Q: What is the target, and where does the binder sit?

A: It is TnpB, an accessory protein of an IS66 family insertion sequence element from Alphaproteobacteria. The site combines strands, loops rich in arginine and lysine, and the start of a helix. All structures and binding changes here are computed predictions, not observations.

Q: The target sequence is: MIGSSHKVRVMVATRPIDFRTGHNSLAAMVQNELRKDPFTGTIFVFRARKADRMKLLYWDGTGLVMVYKRLEAHNFIWPAVKDGLMTMNAAQFDALFAGLDWRRLRPLQVAAPQGAE

The starting 93-residue minibinder is: SKKKKFLKKMRDLVDKFEKRGGEEDPNVLAFLDVEDYEDAADDGEEMEDLVRKFLENAKEYEENFPGFLKAFKRLGLEDDYKDLKSFAEELLQ

Predicted starting complex, target first:
Amino acid sequence: MIGSSHKVRVMVATRPIDFRTGHNSLAAMVQNELRKDPFTGTIFVFRARKADRMKLLYWDGTGLVMVYKRLEAHNFIWPAVKDGLMTMNAAQFDALFAGLDWRRLRPLQVAAPQGAE
Amino acid sequence: SKKKKFLKKMRDLVDKFEKRGGEEDPNVLAFLDVEDYEDAADDGEEMEDLVRKFLENAKEYEENFPGFLKAFKRLGLEDDYKDLKSFAEELLQ
């Protein structure tokens, strides 16, 4: 279980997109608008204008997977709208996906053990 | 207006789908998210563009999601879906 090649990268598109789209259209958006490769296993996360809806797009090794989620009672906590993409670690993504406050998952800054950015 | 009539037909289908247990089909629910179309209409998108987008999206789901039409058939809504598509096609003529 050694090697950085096993790490899953999560990138959140910070600007809302038109959710009237399917697998191939989302992949084209990743390539053409985000300038990223949708076939590397990176999980791309998208939001609609309404903050209660999320789409994921990722290549799982055999196919392009799209996941849609709508929260029943509240909104996802989205990163601020700015420069296009925000990278998240796995713990932050798990919290975002669950509709929780992912911003509370950086508590390890009480000391500067890693020189975190 | 024809735009409001299209949106109402779409919302009626969504309501039936959800009432009949369609929550088991999250990709079909994503297709049926009428609020995306209503938001586009509120932003000034014209009826022809709304309808064209709907038909393009329908084609993509039918071609790329093997359970799509089966989900409508399972809930007895295949004809309702086909009627909505036919109405959309008429609006582009």

What does the binder swap E35W do?

A: E35 forms a salt bridge with target R53. The mutant ranks worse. It has no reliable pose, but losing that charge pair is a plausible cause.

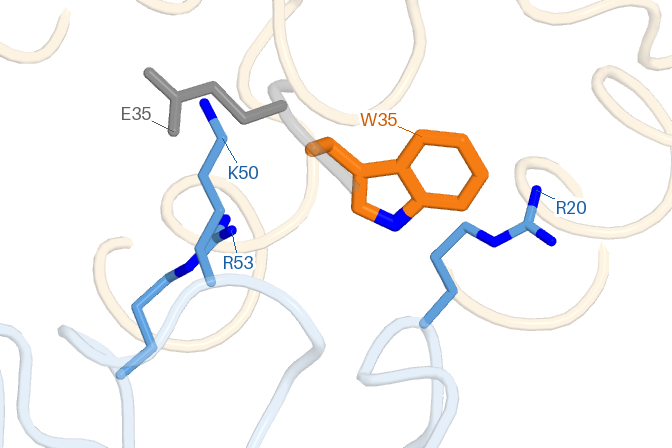
E35W overlaid on the earlier pose, with the old side chain gray, the new one orange and target R20, K50 and R53 blue. Each close-up shows one of several predicted models, with close polar atoms joined by dashes; the text follows the consensus of the predictions, so the two can differ.

Q: What about D36N+E45L+E60Y?

A: D36 pairs with target R53, E45 with target R20, and E60 hydrogen-bonds to target N24 and S25. Predicted affinity falls. The pose is uncertain; removing three acids probably suits this basic site poorly.

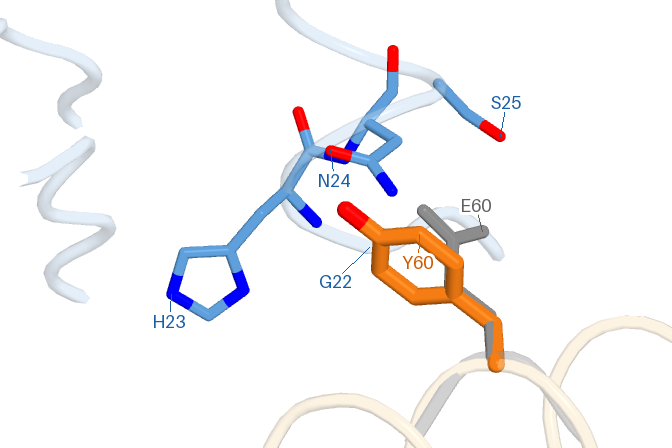
E60Y overlaid on the earlier pose, near target G22 to S25.

Q: And E60L alone?

A: E60 lies against target G22 and bonds to the N24 and S25 backbone and the S25 side chain. Computed binding goes down. No dependable pose emerges, but leucine cannot make those hydrogen bonds.

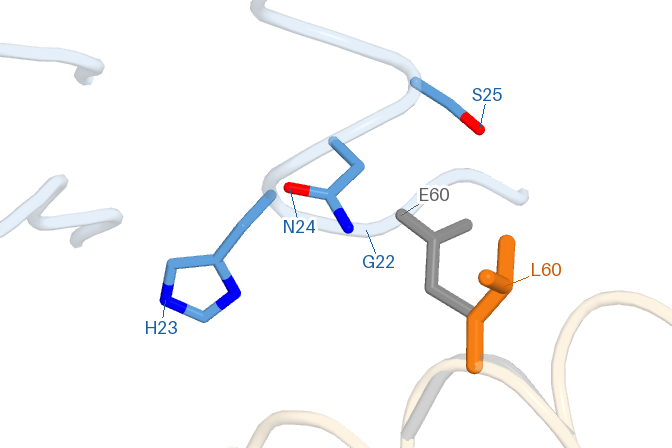
E60L overlaid on the earlier pose, near target G22 to S25.

Q: How does D36T fare?

A: D36, in helix 3, touches target R20 and pairs with R53. This is a predicted gain, and becomes the best design so far. Threonine keeps the R20 contact and hydrogen-bonds to R53, so a small polar group seems sufficient here.

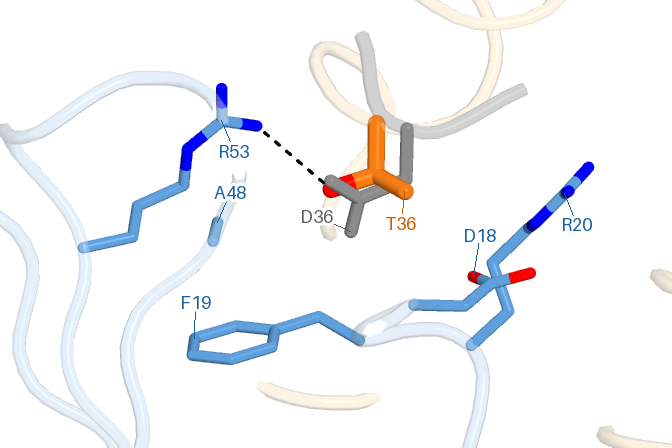
D36T with target F19, R20 and R53.

Q: What happens with E60D on that background?

A: E60, in helix 4, now bonds to the target backbone at G22, N24 and S25. The modelled interaction gets weaker. Aspartate bonds to G22 and H23 instead, and binder T36 loses its bond to target R53, suggesting that the shorter side chain shifts the fit.

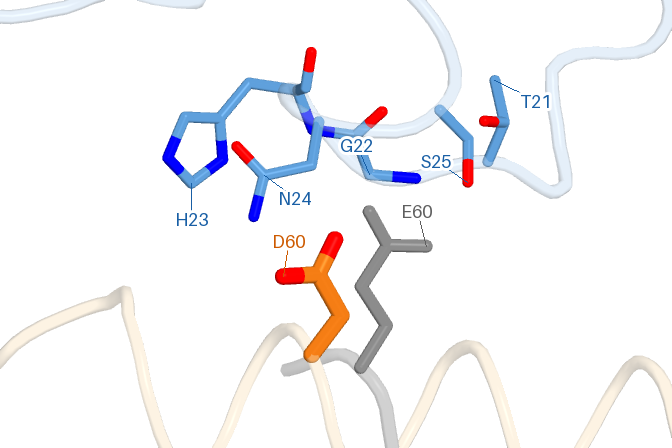
E60D with target T21 to S25.

Q: And L29M?

A: L29, in helix 2, only grazes target Y68. Predicted binding is essentially unchanged, so leucine stays. Methionine does rest against Y68, without evident benefit.

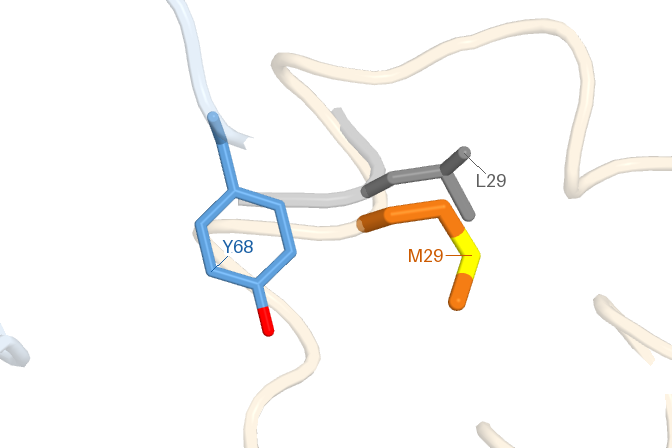
L29M with target Y68.

Q: What does A30Y+D39G+F65H do?

A: A30 touches target Y68, D39 pairs with target R49, K50 and R53, and F65 contacts target H23. The predicted loss is large. Without a trustworthy pose, crowding by tyrosine and lost salt bridges are only candidate explanations.

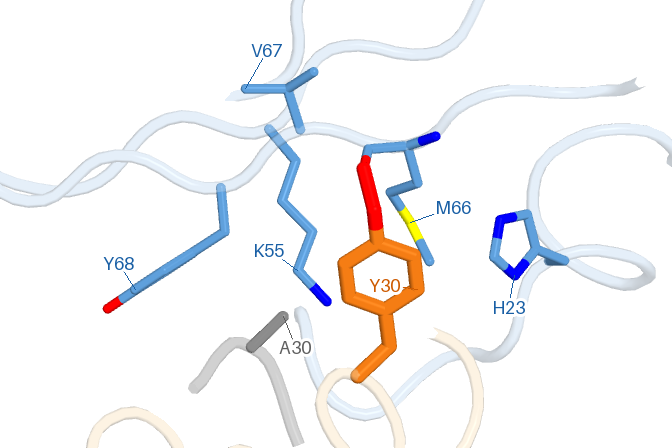
A30Y with target K55, M66 and Y68.

Q: How about N27Q+Y61F?

A: N27 brushes target M66, while Y61 contacts target G22 and M66 and bonds to the T21 backbone. Predicted affinity rises, and both swaps are kept. Q27 hydrogen-bonds to target H23 and meets M66; F61 gives up the T21 bond but adds contact with H23. Closer packing around H23 and M66 may explain it, though neither swap is isolated.

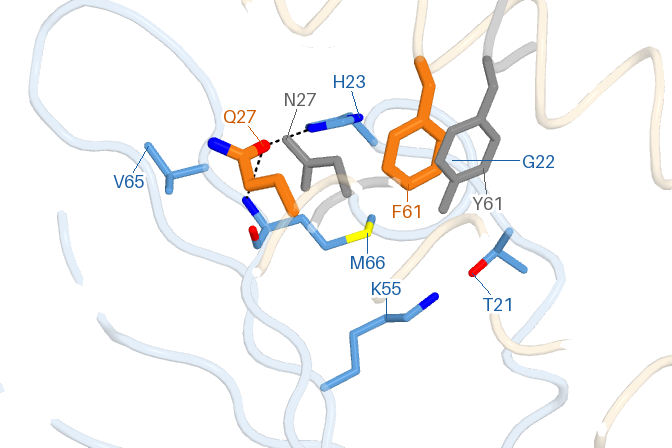
N27Q+Y61F with target G22, H23 and M66.

Q: What does L29M do in this setting?

A: L29 now sits against target Y68. The mutant ranks far better and becomes the best design so far. Methionine keeps that contact, and binder P26 gains a backbone hydrogen bond with Y68, although Q27 loses its bond to target H23. Since this swap was neutral earlier, its flexible side chain probably helps only with the fit that N27Q+Y61F provides.

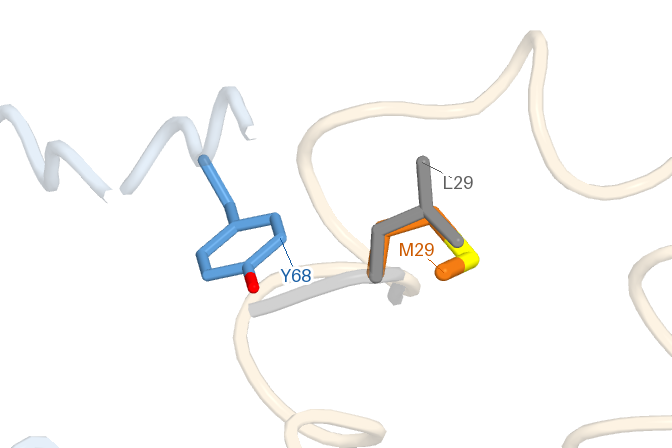
L29M beside target Y68.

Q: And E23K+D39E+E60D?

A: E23, in a loop, has no lasting target contact. D39 pairs with target K50 and R53, and E60 bonds to target H23, N24 and S25. Computed binding goes up, and all three carry forward. K23 pairs with target E72, despite nearby R70; E39 bridges to target R49 and R53; D60 bonds to target H23 and N24. E60D alone was a predicted loss earlier, so its companions or the changed background may be responsible.

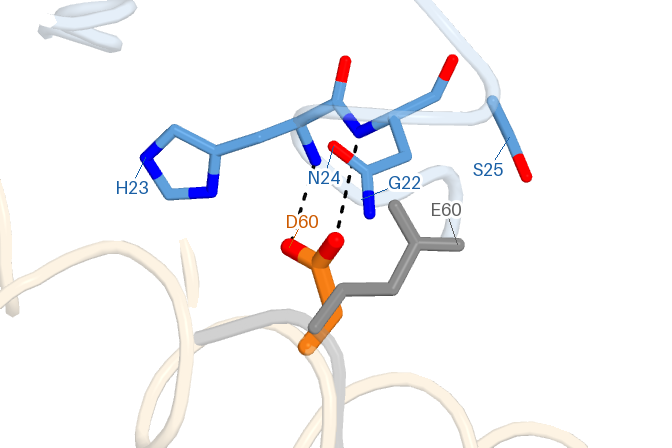
E60D with target G22 to S25.

Q: What comes of A30V+E35Y?

A: A30 touches target M66 and bonds through its backbone to K55, while E35 pairs with target K50 and R53. Predicted affinity falls sharply. The placement is unreliable, but valine may crowd a tight spot, and tyrosine removes a charge.

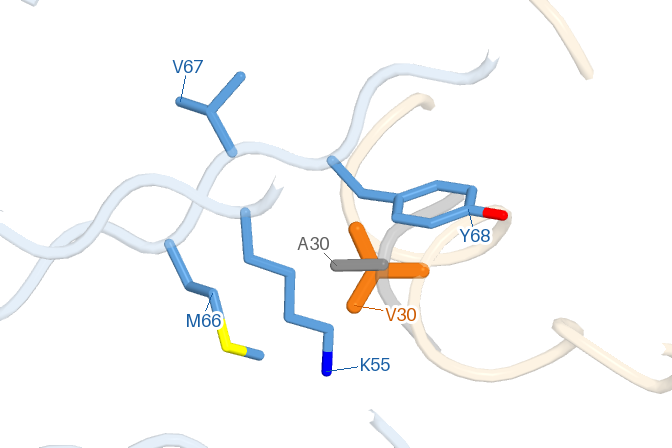
A30V with target K55, M66 and Y68.

Q: And F61L by itself?

A: F61, in helix 4, lies against target H23 and M66. The modelled interaction gets much weaker. Leucine holds no stable contact, and binder P26 loses its hold on target V67 and Y68. The aromatic ring probably helps seat the wider interface.

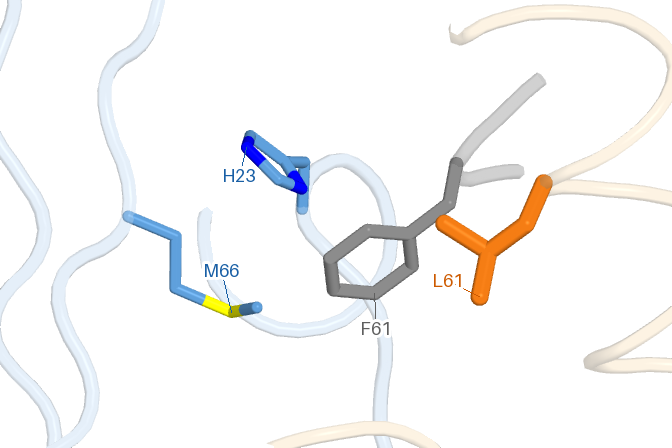
F61L with target H23 and M66.

Q: What about E18D+D43W+F61Q?

A: E18 pairs with target R70, D43 with target R49, and F61 contacts target H23 and M66. This mutant ranks far worse. D18 loses steady contact, while W43 and Q61 only skim the target. Two lost salt bridges and the missing ring could all contribute.

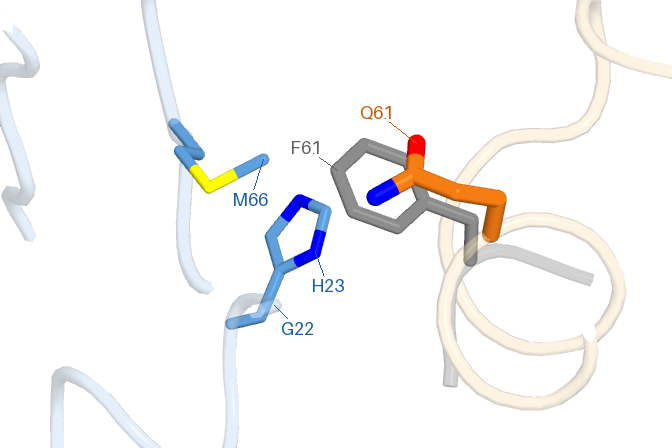
F61Q with target G22, H23 and M66.

Q: How does E18D+A30L+Y37F do?

A: E18 bridges to target R70, A30 meets target K55 and M66, and Y37 leans on target R20. Computed binding drops steeply. The pose is unresolved, so a shorter acid and extra bulk at binder position 30 are only possible causes.

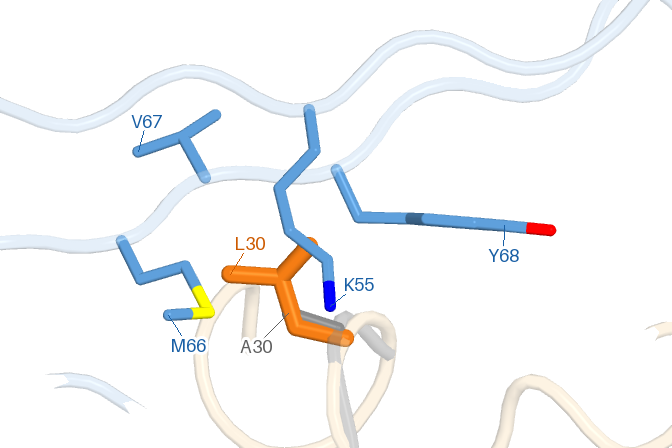
A30L overlaid on the earlier pose, near target K55, M66 and Y68.

Q: And A30V+E35K?

A: A30 sits by target K55 and M66, and E35 pairs with target K50 and R53. There is a large predicted loss. No pose is dependable, but lysine would face positive charges, and valine may again be too bulky.

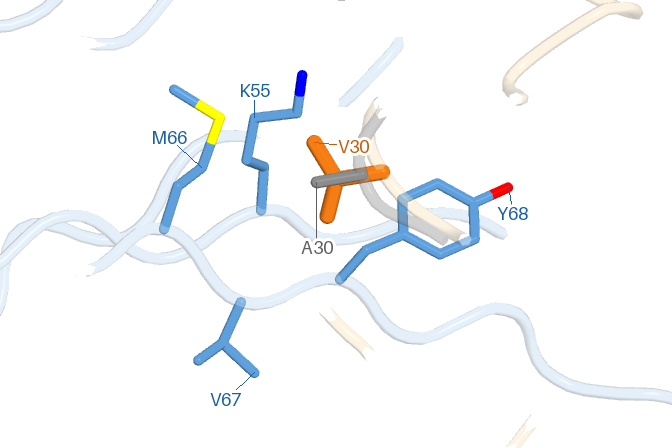
A30V beside target K55, M66 and Y68.

Q: What does K23Y+M29Y+T36R do?

A: K23 pairs with target E72, M29 touches target Y68, and T36 contacts target F19, R20 and R53. It ranks far worse. The new contacts are uncertain; arginine beside two target arginines may be repelled, though either tyrosine could also matter.

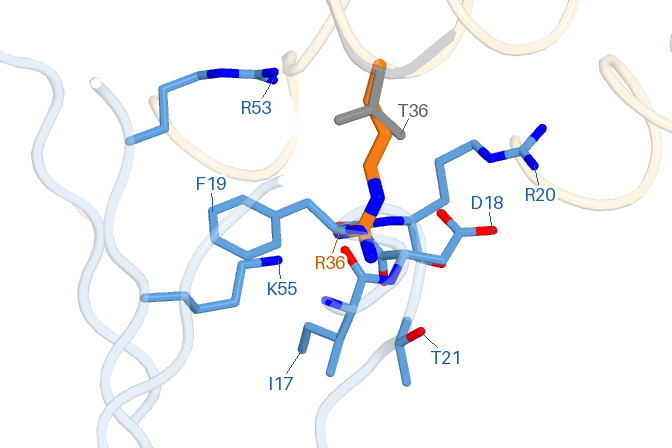
T36R overlaid on the earlier pose, near target F19, R20 and R53.

Q: Which design is best overall?

A: The one carrying E23K+N27Q+L29M+D36T+D39E+E60D+Y61F, which ranks far better than the start and has a confidently predicted interface: SKKKKFLKKMRDLVDKFEKRGGKEDPQVMAFLDVETYEEAADDGEEMEDLVRKFLENAKDFEENFPGFLKAFKRLGLEDDYKDLKSFAEELLQ

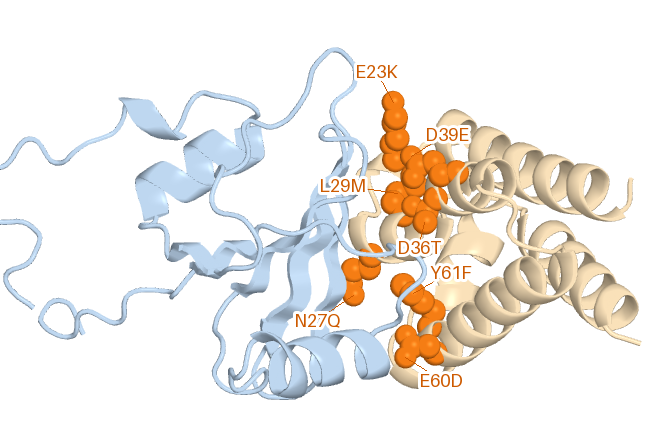
The final complex, with the target pale blue, the binder pale orange and side chains that differ from the start as orange spheres.

Q: What does this target want from a binder?

A: The predictions favor acids facing its basic residues: binder D33, E35, E39 and D43 around target R49, K50 and R53, binder E45 at target R20, and binder E18 at target R70. At binder position 36, small, polar threonine does better than aspartate.

They also favor hydrophobic packing on the strands, with binder F61 against target M66 and neighboring H23, and binder M29 on target Y68 once N27Q+Y61F is present. Binder position 60 suits an acid that accepts hydrogen bonds at the start of the target helix.

They argue against losing the ring at binder position 61, putting leucine at 60, or replacing the acid at 35. Alanine looks safest at 30, although larger residues there appear only alongside other swaps.